# Interface mutations in a minibinder against a BlaI/MecI/CopY family regulator

The target is a BlaI/MecI/CopY family transcriptional regulator from Bacillota, possibly a single domain of it. Its site combines a helical face, bearing polar, basic and aromatic side chains, with a neighbouring strand and loop.

Target sequence: MNLFESERKVMDVLWREGSITAGEVAKILSLDIGWNRNTTYTVINKCIKKGYISRGEDKFLCTPVITKDEVKNDELEELMKKYFDNSPVKLFTSVVNLADKQELKKMKKIIKNTANL

Starting binder, 93 residues: MSAFERFLEEFRREYRRLRSEENVERVARVIARAFALGARADDPGAGYFAVVQYFEALGDPEGIAIFSRLFSRFDRLGLIDEAMEEALEELER

Folding the sequences together gives this model.
Amino acid sequence: MNLFESERKVMDVLWREGSITAGEVAKILSLDIGWNRNTTYTVINKCIKKGYISRGEDKFLCTPVITKDEVKNDELEELMKKYFDNSPVKLFTSVVNLADKQELKKMKKIIKNTANL
Amino acid sequence: MSAFERFLEEFRREYRRLRSEENVERVARVIARAFALGARADDPGAGYFAVVQYFEALGDPEGIAIFSRLFSRFDRLGLIDEAMEEALEELER
Repeated sequence: MNLFESERKVMDVLWREGSITAGEVAKILSLDIGWNRNTTYTVINKCIKKGYISRGEDKFLCTPVITKDEVKNDELEELMKKYFDNSPVKLFTSVVNLADKQELKKMKKIIKNTANL
Repeated sequence: MSAFERFLEEFRREYRRLRSEENVERVARVIARAFALGARADDPGAGYFAVVQYFEALGDPEGIAIFSRLFSRFDRLGLIDEAMEEALEELER
């Protein structure tokens, strides 16, 4: 997937709000980040052309076609390829260095439970 | 001159530099119907996308560029909602 930052801003609204009209997306983004309506409509159209959004003819609702999980997984794979030699261990090491003690406890429990498989 | 008529006149002025009068008038009617659609739906986005998708089907990126610039200018002036209501009134006459 090639999801630009502007497209992500639109998709984040739809993933949170569900299927809403382009006008409703524009209202939210105007309040949140100061976009005018034309900017929002232009980005929505780019998302429609890429197949990220489907727009209904009957109620003109914008529906997210791609899911947040799909985008997350794709970007995680690209991050691992780009900086971590496709090594989950190298990525895990970086994540551990960012975690606080409470988070480390939870991570240790997750690893223990998975390793018992 | 209404906001709707001003929008169409400005669109015609720019678009005729690129296309025949027959094509200019056909597209102007498409824009008018799309604006009426936006008013009926109470959603300017419905009208906006109808026009853009029409130009995409034609393979006419210059038409999209002209329309989008005018739409943005009229929207900044607070005239889009008014123009769409005026288009609906004109077509229902």

All structures and binding changes described here are computed predictions, not measurements.

Initially, binder helix 3 lays Tyr48 and Phe49 against target Tyr41 and pairs Glu56 with target Lys49. Binder Leu37, Ala41 and Ala46 gather around target Phe60 in the loop, while binder Asp75 and Asp81 form salt bridges with target Arg37. Each trial mutates the parent, meaning the best design so far, and is compared with it.

## Trial 1

With p.Arg26Glu and p.Asp81Glu, the binder is predicted to bind more tightly, and both mutations are carried forward. Binder position 81, in helix 5, keeps its salt bridge to target Arg37, which the longer glutamate may reach more easily. Position 26, in helix 2, has no lasting target contact in either form, although its charge reversal could contribute indirectly.

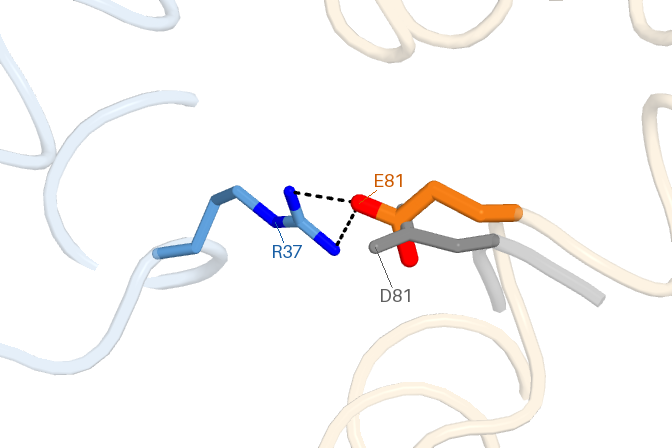
Binder p.Asp81Glu beside target Arg37, with the old side chain gray, the new one orange and the target blue. These views use one predicted model apiece and draw its polar contacts as dashes; the discussion ignores those that don't recur across predictions.

## Trial 2

The pair p.Leu37Phe and p.Phe71Gln is predicted to be strongly deleterious. In the parent, binder Leu37 rests on target Phe60, and binder Phe71, in helix 4, on target Tyr41. The variant cannot be placed reliably, but trading an aromatic ring for a polar amide plausibly strips cover from Tyr41.

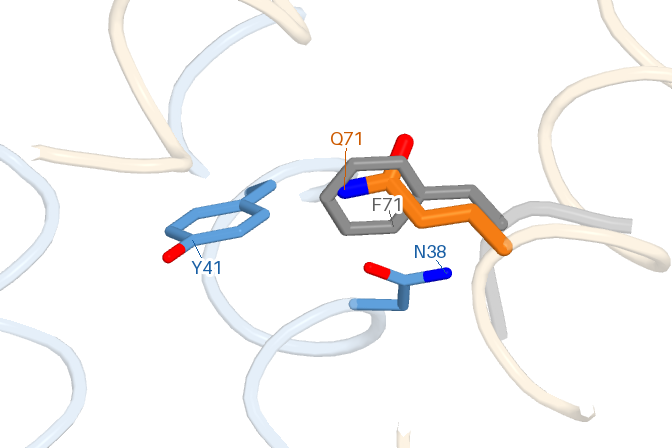
Binder p.Phe71Gln with target Asn38 and Tyr41.

## Trial 3

After p.Asp43Arg and p.Glu81Arg, predicted affinity is much lower. Binder Asp43, in a loop, originally grazes target Thr21, Gly23, Arg55 and Phe60, while binder Glu81 pairs with target Arg37. No dependable complex emerges, possibly because both new positive charges would sit near target arginines.

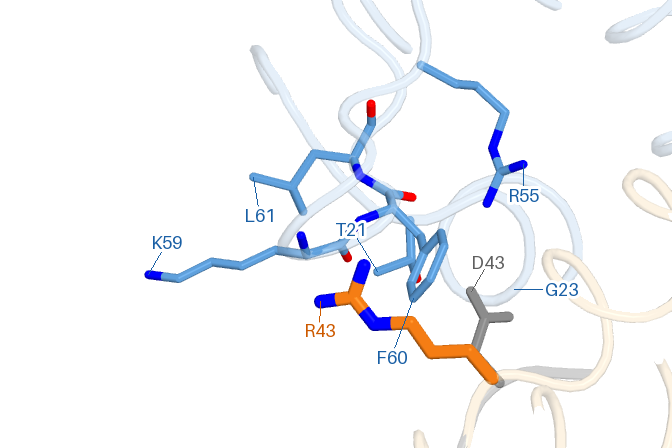
Binder p.Asp43Arg, overlaid on the parent's pose, near target Thr21, Gly23, Arg55 and Phe60.

## Trial 4

The variant carrying p.Tyr48Phe and p.Glu56Asp underperforms in silico. Binder Phe48 lies against target Asn38 and Tyr41 but lacks the hydroxyl that bonded to Thr42. The shorter binder Asp56 keeps the salt bridge to target Lys49 but loses the hydrogen bond to Asn45. Elsewhere, a backbone hydrogen bond from binder Gly45 to target Tyr41 disappears, and a new one between binder Asp43 and target Gly23 apparently fails to compensate.

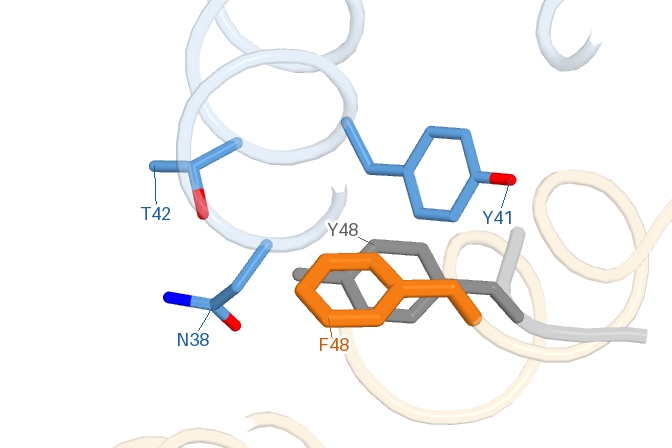
Binder p.Tyr48Phe with target Asn38, Tyr41 and Thr42.

## Trial 5

Combining p.Tyr48Phe with p.Glu56Arg makes the design far less likely to bind, by the model. Its bound arrangement is uncertain. Only binder position 56 differs from trial 4, which suggests that arginine is repelled by target Lys49, where either acid forms a salt bridge.

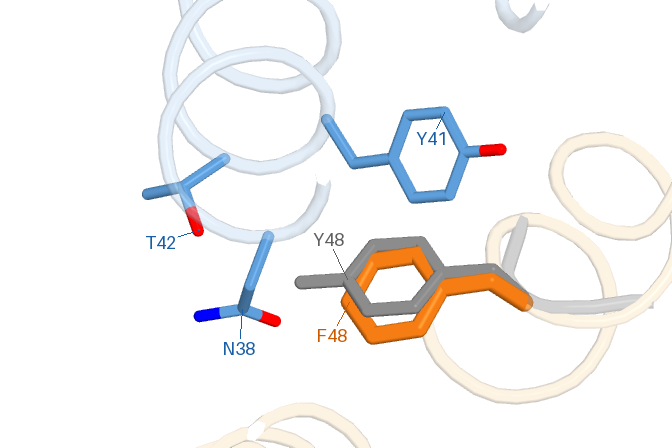
Binder p.Tyr48Phe, superposed on the parent's pose, with target Asn38, Tyr41 and Thr42.

## Trial 6

With p.Val52Tyr and p.Ser68Asp, the design is predicted to bind more weakly. Both positions previously only brush the target. Now binder Tyr52, in helix 3, leans on target Asn45, and binder Asp68, in helix 4, hydrogen-bonds to target Asn38. However, binder Glu56 loses its bond to Asn45, perhaps displaced by the bulky ring.

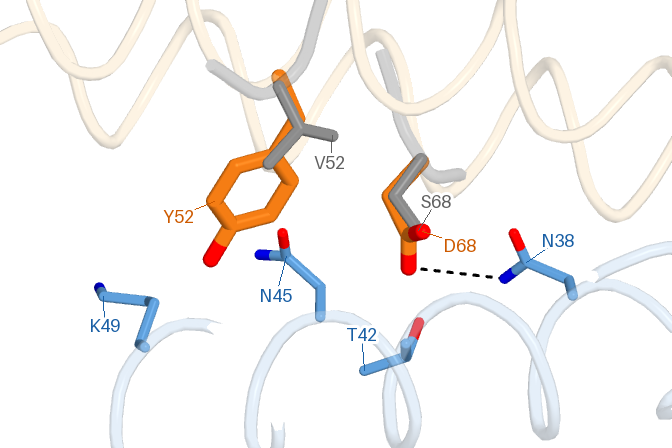
Binder p.Val52Tyr and p.Ser68Asp with target Asn38, Thr42, Asn45 and Lys49.

## Trial 7

Predicted affinity falls sharply with p.Tyr48Gln and p.Asp75Val. The mutations remove the binder ring that covers target Tyr41 and the helix 4 carboxylate that pairs with target Arg37. Either loss could explain why the model finds no convincing complex.

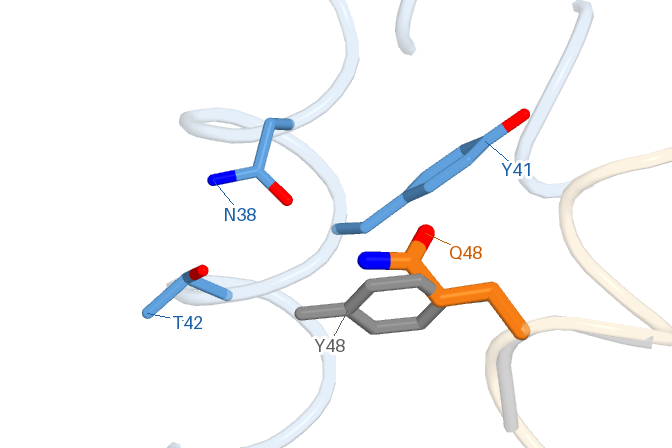
Binder p.Tyr48Gln, laid onto the parent's pose, with target Asn38, Tyr41 and Thr42.

## Trial 8

A variant with p.Pro44Trp and p.Val52Leu greatly underperforms in silico. In the parent, binder Pro44 touches target Arg37 from the start of helix 3, and binder Val52 skims target Asn45. Tryptophan may be too large here, or the helix may need proline's rigidity; without a reliable structure, neither idea can be checked.

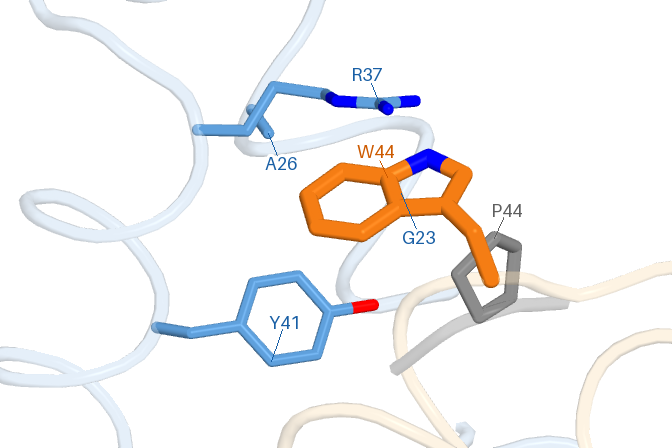
Binder p.Pro44Trp with target Gly23, Ala26, Arg37 and Tyr41.

## Trial 9

Together, p.Glu56Gln and p.Asp75Glu are predicted to be highly deleterious. No settled binding mode results. Binder Gln56 lacks the charge needed for a salt bridge with target Lys49, while binder Glu75 keeps its charge but may be too long for the existing pairing with target Arg37.

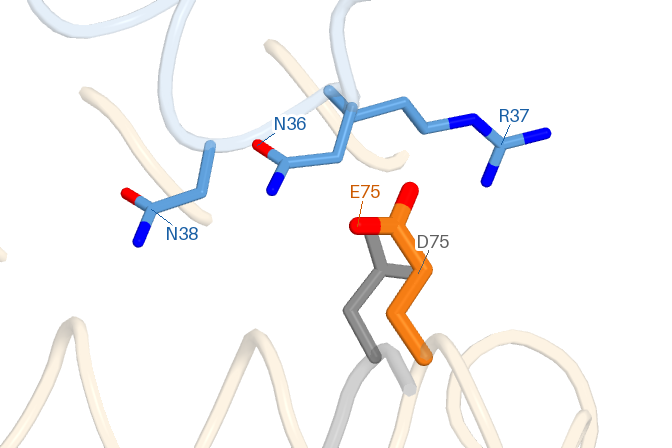
Binder p.Asp75Glu with target Asn36, Arg37 and Asn38.

## Trial 10

The model rates binding much less likely with p.Leu37Trp and p.Glu56Asp. Binder Asp56 still reaches target Lys49 in trial 4, yet this variant has no trustworthy placement. Tryptophan may therefore add to the damage by crowding target Phe60, where binder Leu37 sat.

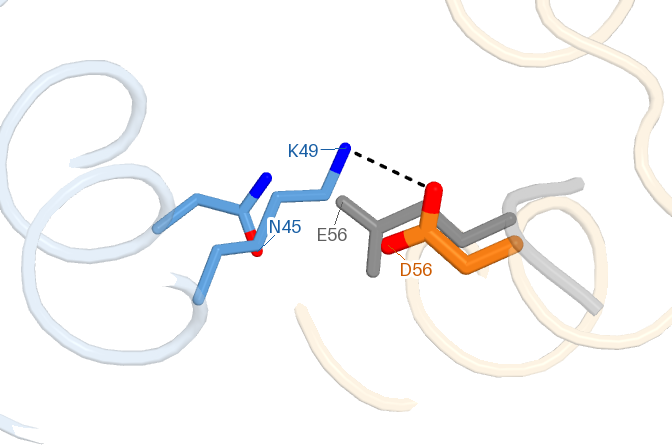
Binder p.Glu56Asp with target Asn45 and Lys49.

## Trial 11

The design bearing p.Ala46Trp and p.Phe49Val outperforms the parent in silico and replaces it. Where binder Ala46 touched only target Phe60, Trp46 spreads across Arg55, Lys59 and Phe60. Binder Val49 gives up target Ala22, Ile44 and Arg55, keeps Tyr41 and Asn45, and adds Phe60. Binder Asp43 gains a hydrogen bond to the target Gly23 backbone, while binder Leu37 and Ala41 leave Phe60. The smaller valine may make room for the indole, but neither mutation is tested alone.

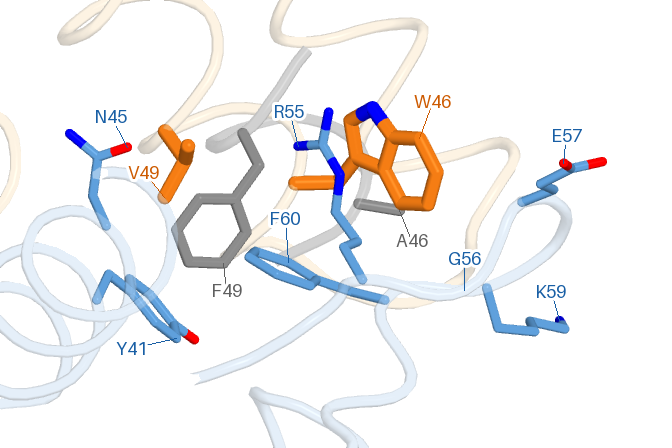
Binder p.Ala46Trp and p.Phe49Val with target Tyr41, Asn45, Arg55, Lys59 and Phe60.

## Trial 12

Introducing p.Arg76Tyr and p.Ile80Gln gives far lower predicted affinity. Binder position 76 makes no persistent contact before or after, and Gln80 turns a glancing contact with target Arg37 into a hydrogen bond. Meanwhile, binder Ser68 and Phe71 lose contacts with target Asn38, and binder Glu56 no longer packs against target Lys49. These shifts do not clearly explain so large a drop.

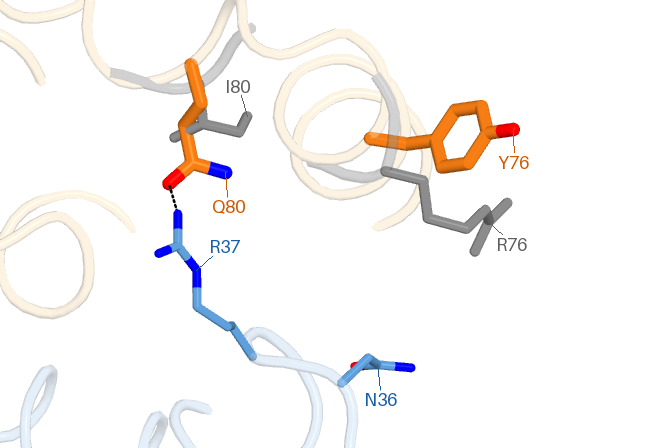
Binder p.Arg76Tyr and p.Ile80Gln with target Asn36 and Arg37.

## Trial 13

The reversions p.Val49Phe and p.Glu81Asp are predicted to weaken binding severely. The model cannot dock this variant with confidence, although both residues contact the target in the starting design. Binder Phe49 may now compete with Trp46 for space near target Arg55, and the shorter acid may also reach target Arg37 less well.

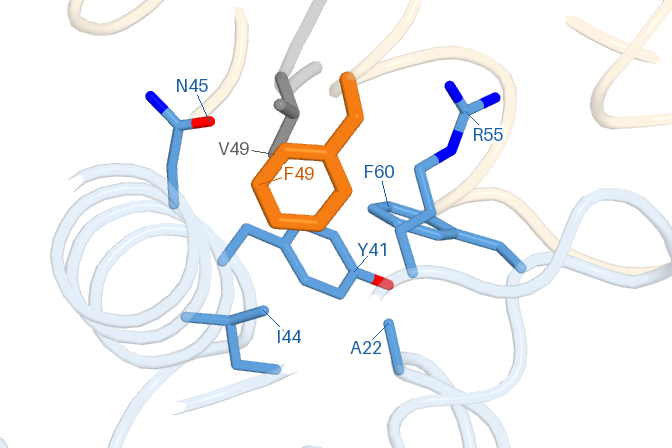
Binder p.Val49Phe with target Tyr41, Asn45, Arg55 and Phe60.

## Trial 14

With p.Tyr48His and p.Val52Tyr, the design is less likely to bind, by the model. Binder His48 keeps touching target Tyr41 and adds a hydrogen bond to Asn38, while binder Tyr52 meets target Thr42. Losses nearby may outweigh these gains: binder Val49 leaves Tyr41, and binder Ser68 loses its backbone bond to Asn38.

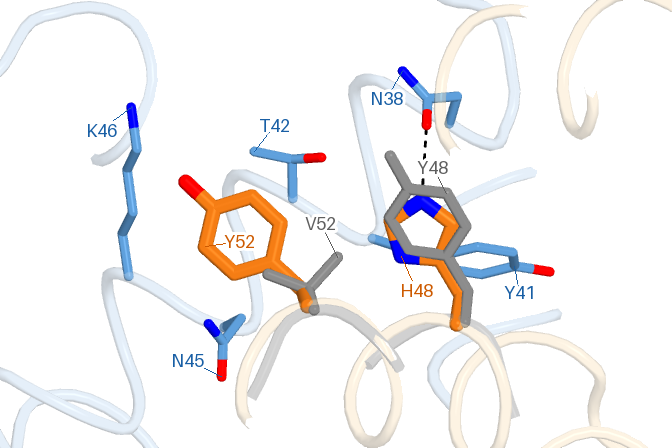
Binder p.Tyr48His and p.Val52Tyr with target Asn38, Tyr41, Thr42 and Asn45.

## Trial 15

The mutations p.Val52Leu and p.Gln53Leu lower predicted affinity greatly. In the parent, binder Gln53 in helix 3 hydrogen-bonds to target Asn45, which binder Val52 scarcely reaches. The variant's position is unresolved, but the leucines could cover this amide without offering it a polar partner.

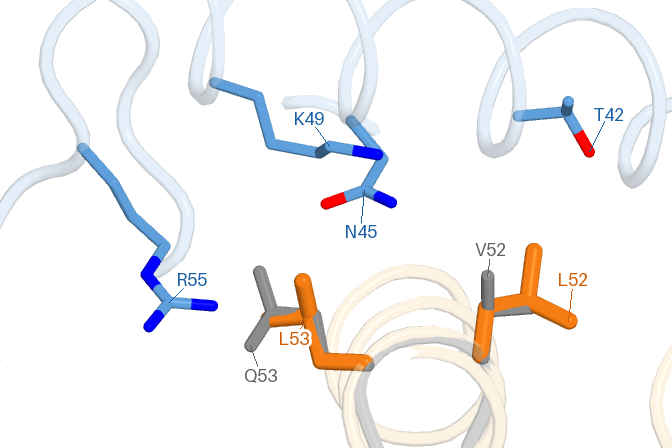
Binder p.Val52Leu and p.Gln53Leu, overlaid on the parent's pose, with target Thr42, Asn45, Lys49 and Arg55.

## Trial 16

A binder with p.Glu56Asn and p.Glu81Val is predicted to bind much more weakly. Neutral side chains replace the partners of target Lys49 and Arg37, and no credible complex forms in the model. Losing charge pairing at both ends of the target helix is a likely cause.

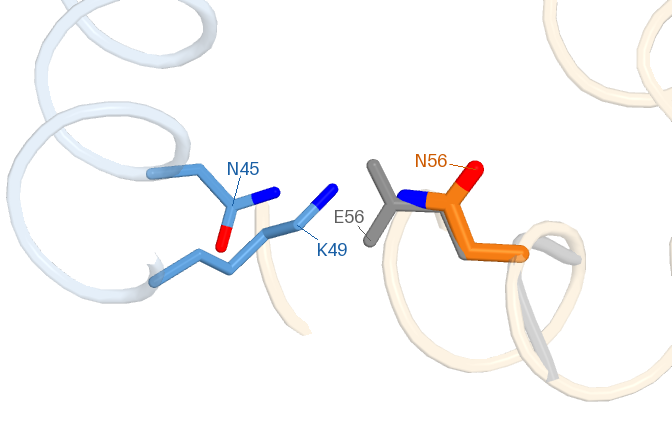
Binder p.Glu56Asn, superposed on the parent's pose, with target Asn45 and Lys49.

## Trial 17

Jointly, p.Leu37Arg and p.Gln53Asn are predicted to be beneficial, and the variant becomes the parent. Binder Asn53 keeps the hydrogen bond to target Asn45 and adds one to Lys49. Binder Glu56 releases Asn45 but retains its salt bridge. The shorter amide may fit this polar patch better, though an indirect effect of binder position 37, with no stable contact before or after, remains possible.

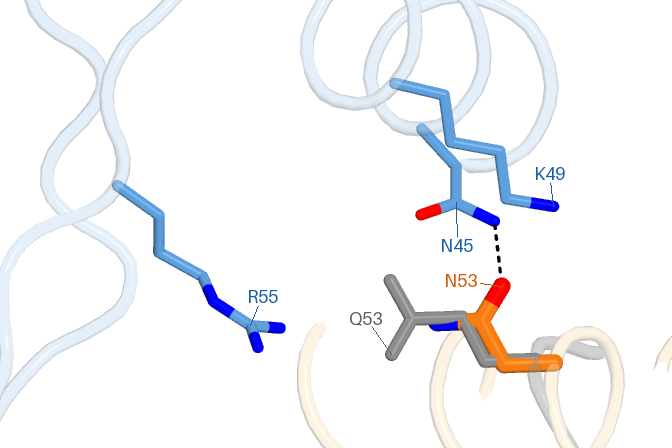
Binder p.Gln53Asn with target Asn45, Lys49 and Arg55.

## Trial 18

The combination of p.Tyr48Trp and p.Val49Ala underperforms in silico. Binder Trp48 hydrogen-bonds to target Asn38 and covers Tyr41, Thr42 and Asn45, but binder Ala49 reaches only target Phe60. Binder Pro44 leaves Tyr41, and binder Asp43 switches from the backbone of target Gly23 to that of Phe60, suggesting that helix 3 sits less favorably.

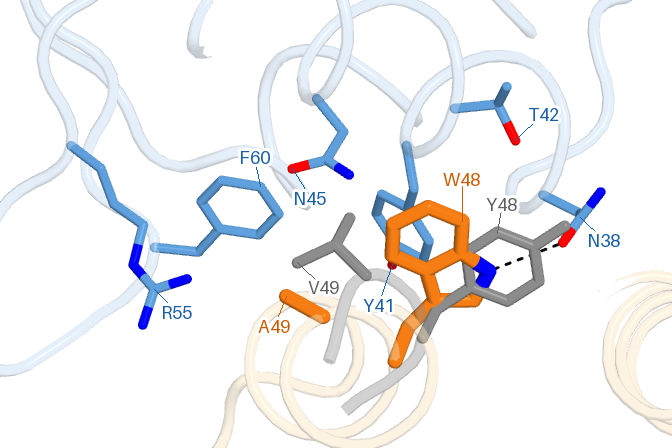
Binder p.Tyr48Trp and p.Val49Ala with target Asn38, Tyr41, Thr42, Asn45 and Phe60.

## The final design

The best design comes from trial 17 and is predicted to bind far more tightly than the start, with a confidently modelled interface. It carries p.Arg26Glu, p.Leu37Arg, p.Ala46Trp, p.Phe49Val, p.Gln53Asn and p.Asp81Glu.

Final sequence: MSAFERFLEEFRREYRRLRSEENVEEVARVIARAFARGARADDPGWGYVAVVNYFEALGDPEGIAIFSRLFSRFDRLGLIEEAMEEALEELER

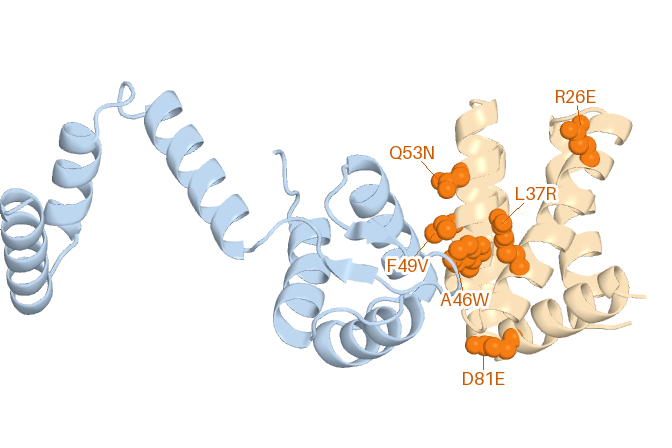
The final complex, with the target pale blue, the binder pale orange and side chains that differ from the start as orange spheres.

## What this target wants from a binder

The predictions favor an aromatic centre flanked by acids, although paired mutations leave individual contributions uncertain. At the centre, binder Tyr48 and Phe71 cover target Asn38 and Tyr41, with the compact binder Pro44 alongside. A large ring at binder position 46, paired with a modest valine at 49, suits the surface around target Arg55, Lys59 and Phe60.

On the flanks, the model prefers binder Asp75 and Glu81 facing target Arg37, and binder Glu56 facing target Lys49. Short polar side chains complete the interface: binder Asn53 bridges target Asn45 and Lys49, and binder Asp43 bonds to the target Gly23 backbone.

The predictions disfavor variants that neutralize or reverse these acids, replace binder Tyr48, enlarge Val52, or combine Trp46 with Phe49. A new contact is not enough in itself, since several variants gain hydrogen bonds, lose neighbouring interactions and have lower predicted affinity.